# Reading a nanobody interface, substitution by substitution

Our target is a cyanovirin-N domain-containing protein from Trametes cubensis: MALVISLRVTASPGNAATCYHASKCSYCETVLSMGSASQWFCGNGYWQRSASFPWGYGHITLDGSFNAELDCVTAFTAIIEQCYGNQDGGINTYSDNGHNARLDVNFCNCE

Our starting binder is this nanobody: DVQLQASGGGSVQAGGSLRLSCVASQNISSFFLLGWYRQVPGSQRERVALIIFGNIMYAGSVEGRFTISRDNAKNSIYLQMNNLKPEDSAVYYCRAIGEKFYWGQGTQVTVSS

Co-folded model of the target and the binder:
Amino acid sequence: MALVISLRVTASPGNAATCYHASKCSYCETVLSMGSASQWFCGNGYWQRSASFPWGYGHITLDGSFNAELDCVTAFTAIIEQCYGNQDGGINTYSDNGHNARLDVNFCNCE
Amino acid sequence: DVQLQASGGGSVQAGGSLRLSCVASQNISSFFLLGWYRQVPGSQRERVALIIFGNIMYAGSVEGRFTISRDNAKNSIYLQMNNLKPEDSAVYYCRAIGEKFYWGQGTQVTVSS
Repeated sequence: MALVISLRVTASPGNAATCYHASKCSYCETVLSMGSASQWFCGNGYWQRSASFPWGYGHITLDGSFNAELDCVTAFTAIIEQCYGNQDGGINTYSDNGHNARLDVNFCNCE
Repeated sequence: DVQLQASGGGSVQAGGSLRLSCVASQNISSFFLLGWYRQVPGSQRERVALIIFGNIMYAGSVEGRFTISRDNAKNSIYLQMNNLKPEDSAVYYCRAIGEKFYWGQGTQVTVSS
């Protein structure tokens, strides 16, 4: 008798982001602009592989990939929700079904 | 300023149902994120069910049991909670994000065995 054990490690990328300060930030995007950035980035399929884009004063960097567009939107908006207003950006890490991602969203023009 | 008024909490036995309502003081079409969070004492608020740019997200622990909906004419969002479990006991909050971040007052849900 063969017992097949499948281990699935599901991170909770939408539950927590690591927020950061950056040096000498001068201008920041609005909450609405960053919300639009999430829809643009995730909606254009950039969740499927590593990518890096400016967005107005901010910047979006993805190392790796998500499993689906909704996972990208969930992780991106969690950074906005947890980090915007008090910090200059945030990082959300993700691991699900063989996909690993590190999403870094900076809201501001920083040195 | 936007106000969010949540209601519909209460006590129910496991397997029961509750429907939460949240009424906004302005047009809810101006928000890109709307939904429900919950908090158990000693823990952070967690996402339960959200509408994000029209897409619906559920926490895995509630998927298939909870349904989020909206009624733009009444500036309201709802959470239909079916097959409630003791672990669903929490204070439930509605949230909206548009030009600013908004929280409603909490409404207590208590599910007994």

The site is largely helical. The target's Val31, Leu32, Ile80 and Tyr84 offer a hydrophobic surface to the binder's Phe32 and Phe101. Beside it, target Glu81 forms salt bridges with binder Arg47 and Arg95 and a hydrogen bond with Tyr37, while the binder's CDR2 loop reaches target Gly35, Gln39 and Val73.

Numbering runs sequentially along each chain, without an antibody scheme. Every structure and binding effect we discuss is computed, and none is measured. We compare each variant with the template, the best design so far.

## L33T

We begin in CDR1. Owing to L33T, the predicted complex weakens sharply. Leu33 only grazes target Thr77, yet with threonine the binder cannot be placed reliably. Perhaps leucine supports the loop's shape in a way a smaller, polar residue cannot.

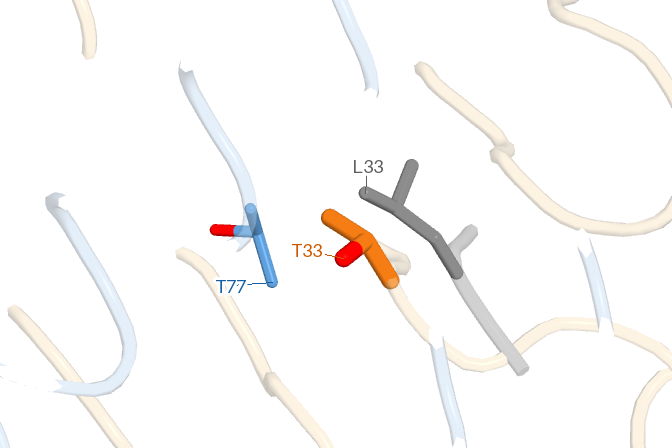
L33T beside target Thr77, with the old side chain gray, the new one orange and the target blue. Here and below, any dashes link polar atoms that lie close in one sampled model; some don't hold up in repeat predictions, and the text doesn't count them.

## L33G

As for L33G, predicted binding suffers badly. Removing the side chain that brushed target Thr77 again leaves no dependable binding arrangement, which fits a structural role for leucine.

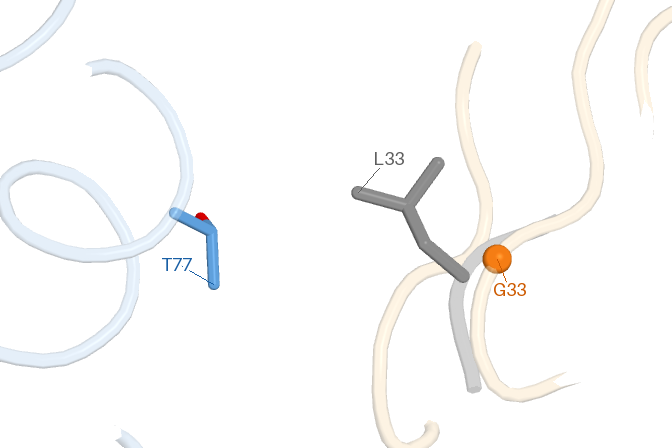
L33G beside target Thr77.

## F53Y

With F53Y, the binder is expected to bind more readily. In CDR2, tyrosine preserves phenylalanine's packing against target Gly35 and Gln39 and adds a hydrogen bond to the Ser36 backbone. Gaining a hydroxyl while keeping the ring plausibly explains the improvement. This variant becomes the template.

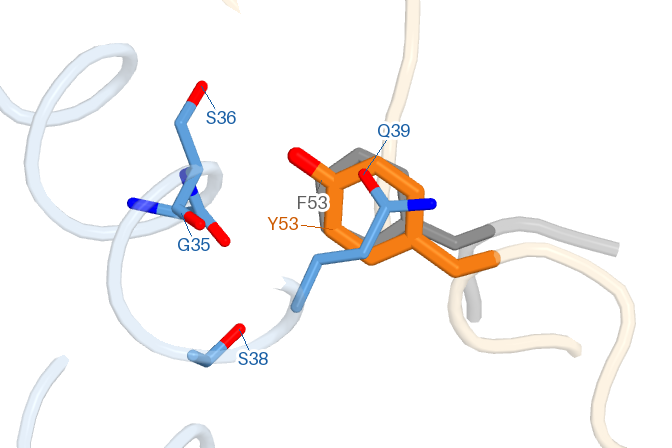
F53Y with target Gly35, Ser36, Ser38 and Gln39.

## E99Y

Our note on E99Y reads: a worse binder, by prediction. Glu99 in CDR3 skims target Val31 and Leu32, whereas tyrosine rests against Leu32. That closer contact does not explain the decline.

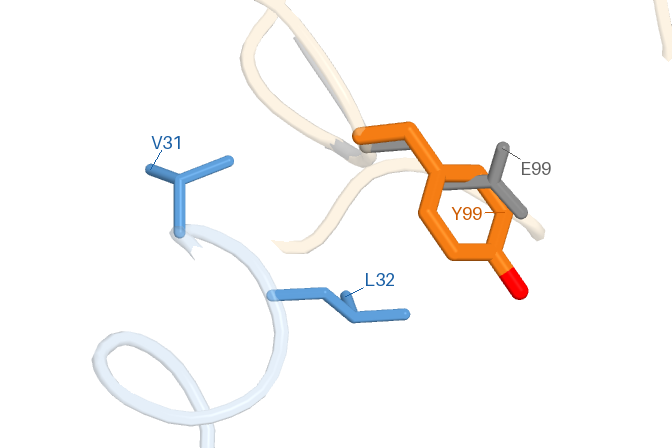
E99Y near target Val31 and Leu32.

## Y53L+G98S

The computed effect of Y53L+G98S is strongly detrimental. Leu53 still meets target Gly35 and Gln39 but loses the hydrogen bond to Ser36. In CDR3, Ser98 stays as marginal to target Val31 and Leu32 as glycine. We might suspect the missing tyrosine, but this pair alone cannot apportion the loss.

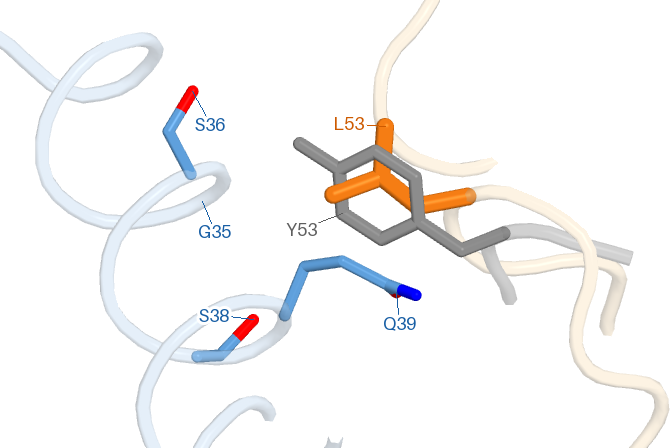
Y53L with target Gly35, Ser36, Ser38 and Gln39.

## F101I

Here we examine F101I, and modelled binding is diminished. Phe101 in CDR3 spans target Val31, Ile80, Glu81 and Tyr84; isoleucine retains only Val31 and Tyr84. Binder Arg47 also loses its hydrogen bond to the target's Thr74 backbone, although other contacts form. A short, branched side chain may fit this surface less well.

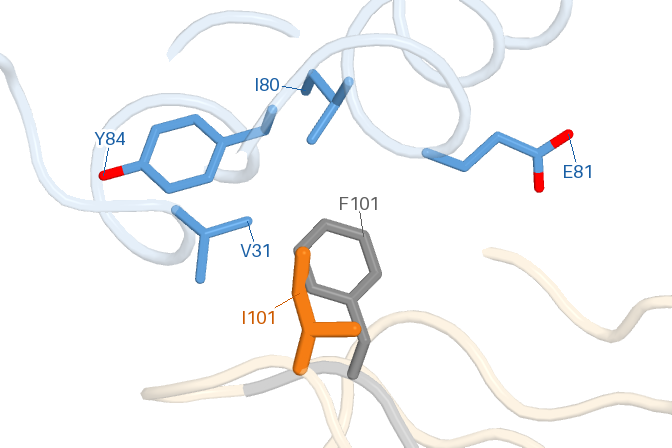
F101I with target Val31, Ile80, Glu81 and Tyr84.

## G98S

Owing to G98S alone, the predicted complex weakens. Either residue scarcely reaches target Val31 and Leu32, and contacts gained elsewhere leave the decline unexplained. Glycine may permit a backbone shape that CDR3 needs. The earlier pair fares worse still, suggesting that Y53L carries its own cost.

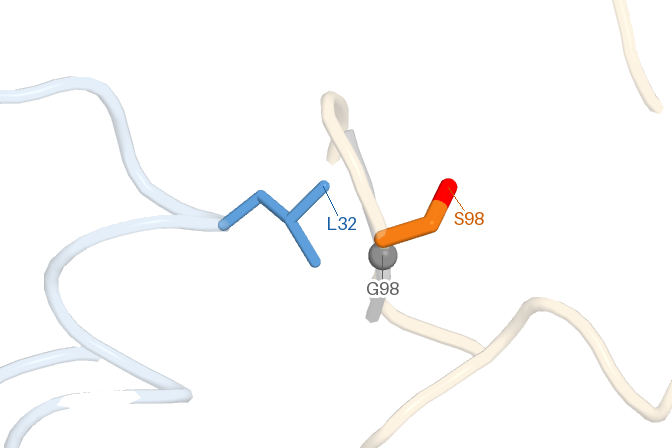
G98S near target Leu32.

## F32I+I97W

When it comes to F32I+I97W, predicted binding suffers. In CDR1, Ile32 keeps target Gly35 but gives up Val31 and Leu32. In CDR3, Trp97 trades isoleucine's contact with target Glu81 for Val31, Gly35, Thr77 and Ile80, while binder Phe101 loses target Tyr84. The large ring may unsettle its neighbours, though we cannot separate the substitutions.

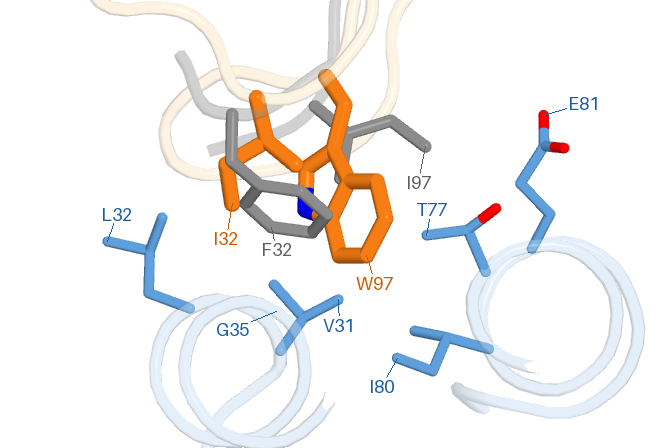
F32I+I97W with target Val31, Leu32, Gly35, Thr77, Ile80 and Glu81.

## N55G+F101M

Carrying N55G+F101M, the binder is predicted to bind far more readily. Asn55 in CDR2 brushes target Leu70 and Val73, and glycine brushes only Leu70. Met101 holds target Val31 and Tyr84 but releases Ile80 and Glu81. Elsewhere, binder Phe32 picks up target Ile80, binder Arg47 packs against and hydrogen-bonds to target Asn15, and binder Tyr53 leaves target Gly35.

Glycine's backbone freedom and methionine's flexibility may let the interface settle differently, but neither substitution can claim the credit alone. Both join Tyr53 in the new template.

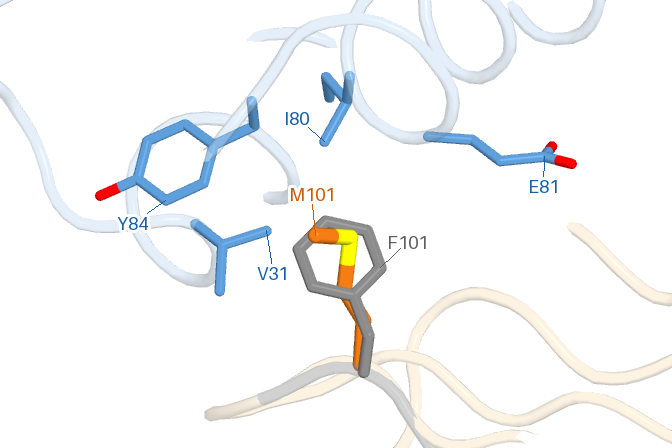
F101M with target Val31, Ile80, Glu81 and Tyr84.

## L33W

For L33W, the prediction is a worse binder. Where leucine lightly touches target Thr77 and Glu81, tryptophan presses against both and Ala78. However, binder Tyr37 loses its packing with target Glu81, and binder Arg47 shifts from target Asn15 to Pro13. The added bulk seems to displace useful framework contacts.

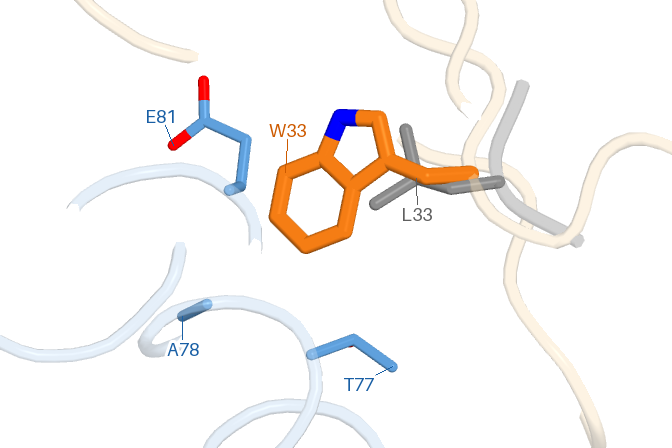
L33W with target Thr77, Ala78 and Glu81.

## Y53L

The effect of Y53L on modelled binding is strongly detrimental. In this template, Tyr53 lies against target Gln39, Gly43 and Val73; leucine reaches only Gln39. With no Ser36 hydrogen bond to lose here, we infer that the ring's reach matters in itself.

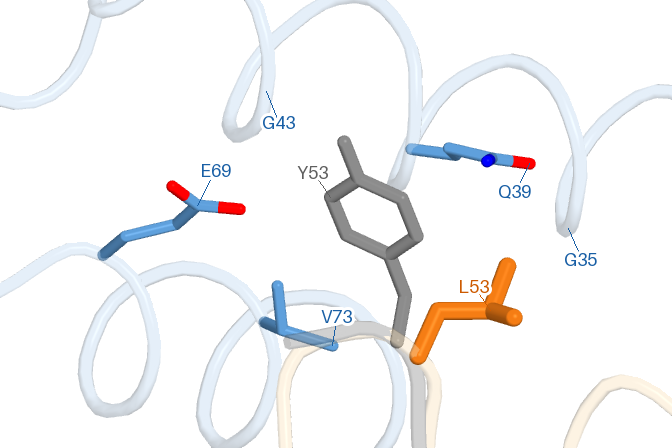
Y53L with target Gly35, Gln39, Gly43, Glu69 and Val73.

## L33I+Y53R

Here we examine L33I+Y53R, and predicted binding is greatly diminished. Ile33 sits more firmly against target Thr77, but Arg53 keeps only Gln39 of tyrosine's partners. Binder Arg47 also loses its hydrogen bonds to target Asn15 and the Thr74 backbone. Arginine may be a poor replacement for an aromatic ring, although either substitution could contribute.

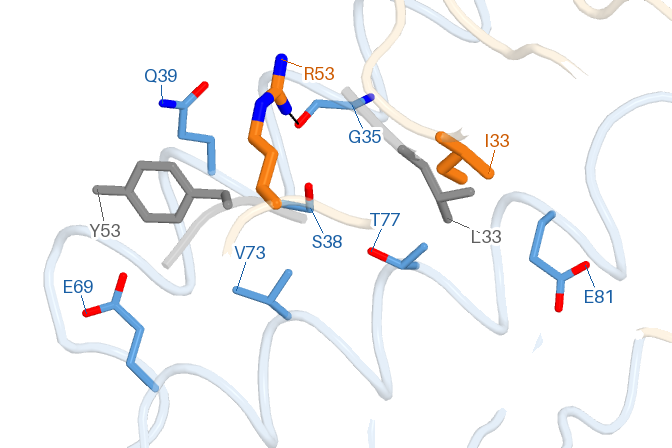
L33I+Y53R with target residues including Gln39, Val73, Thr77 and Glu81.

## Y53N

Owing to Y53N, the modelled complex weakens greatly. Asparagine hydrogen-bonds to target Ser38 and Gln39 and still meets Val73, but Gly43 is lost, and binder Ile52 leaves target Leu70 and Thr74. New hydrogen bonds must compete with water, and these apparently cannot repay the lost packing.

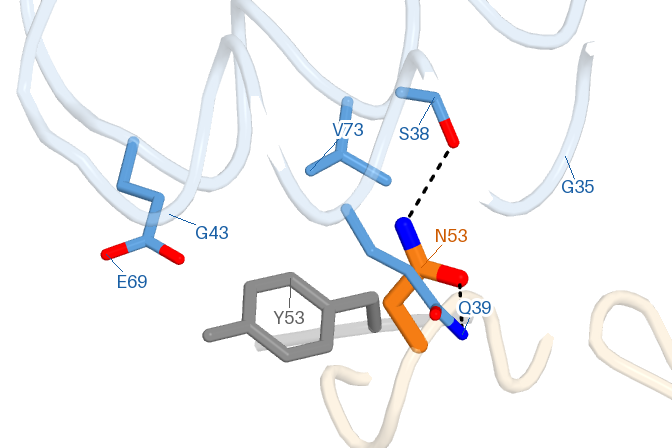
Y53N with target residues including Ser38, Gln39, Gly43 and Val73.

## I56M+I97Y

As for I56M+I97Y, predicted binding suffers severely. In the template, Ile56 in CDR2 grazes target Leu70, and Ile97 leans on target Glu81. The variant has no trustworthy placement, so contacts cannot tell us which substitution is responsible.

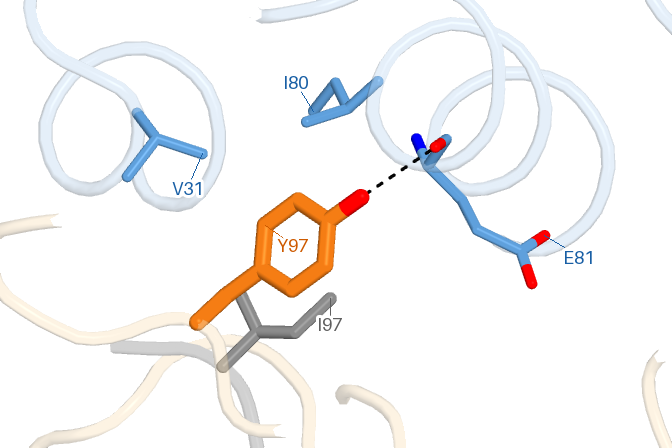
I97Y with target Val31, Ile80 and Glu81.

## I52N+G98F

With I52N+G98F, the binder is expected to bind far less readily. In CDR2, Asn52 exchanges isoleucine's packing against target Leu70, Val73 and Thr74 for a hydrogen bond to Thr77. Phe98 settles onto target Leu32, which glycine only skims, while binder Phe32 loses both Val31 and Leu32. Lost hydrophobic cover and competition between the rings are both plausible causes.

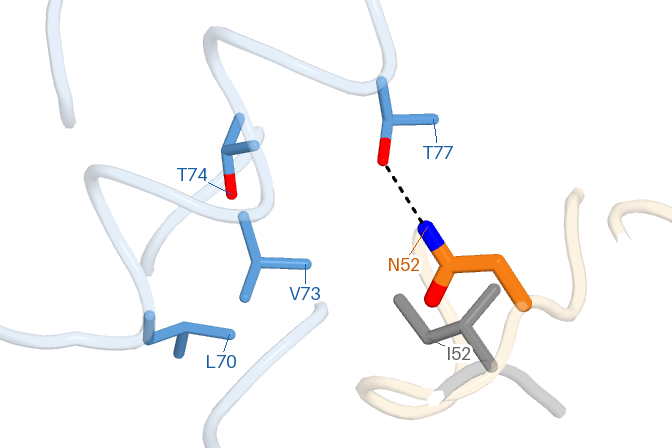
I52N with target Leu70, Val73, Thr74 and Thr77.

## G55S

Our note on G55S reads: predicted to be a much worse binder. Serine, like glycine, hardly touches target Leu70. Yet binder Ile52 loses target Leu70 and Thr74, and binder Phe32 loses target Ile80, despite new hydrogen bonds elsewhere. Glycine may allow a CDR2 turn that positions other residues.

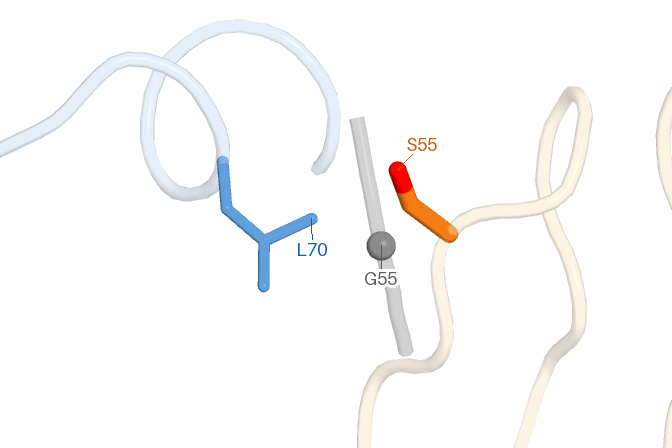
G55S near target Leu70.

## R95H

The predicted effect of R95H is detrimental. At the base of CDR3, histidine still touches target Glu81, but arginine's salt bridge is gone. Histidine is shorter and mostly uncharged at neutral pH, which probably makes it a poorer partner for that carboxylate.

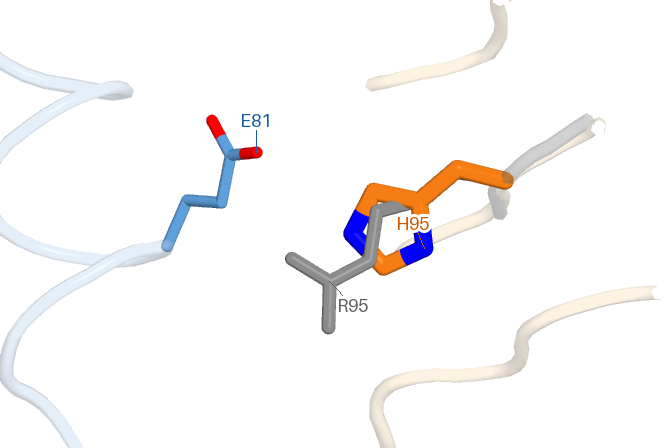
R95H beside target Glu81.

## What this target wants

Our best design is F53Y+N55G+F101M, predicted to bind far better than the start, with a confidently modelled interface: DVQLQASGGGSVQAGGSLRLSCVASQNISSFFLLGWYRQVPGSQRERVALIIYGGIMYAGSVEGRFTISRDNAKNSIYLQMNNLKPEDSAVYYCRAIGEKMYWGQGTQVTVSS

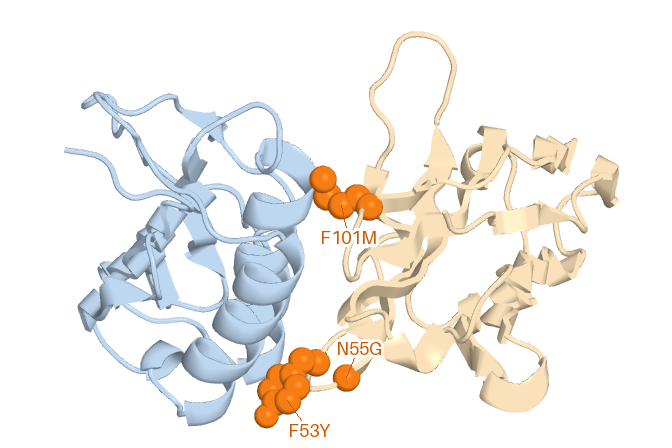
The final complex, with the target pale blue, the binder pale orange and side chains that differ from the start as orange spheres.

The predictions favor positive and polar partners around target Glu81: binder Arg47 and Arg95 for salt bridges, and Tyr37 for a hydrogen bond. They also favor hydrophobic cover nearby, with binder Phe32 on target Val31, Leu32 and Ile80, binder Ile52 on target Leu70 and Val73, and tyrosine at binder position 53 spanning target Gln39, Gly43 and Val73. Gly55 and Met101 are favored as a pair, with separate support for glycine over serine at 55.

They favor keeping the binder's Leu33, Gly98 and Glu99, however little these touch the target. They argue against removing the ring at 53, the charge at 95 or the glycines at 55 and 98, and against isoleucine at 101. Aromatic bulk fares poorly at 33 and 99, and also at 97 and 98, where we see it only in paired substitutions. On this surface, a new contact is seldom predicted to pay when it disturbs those already in place.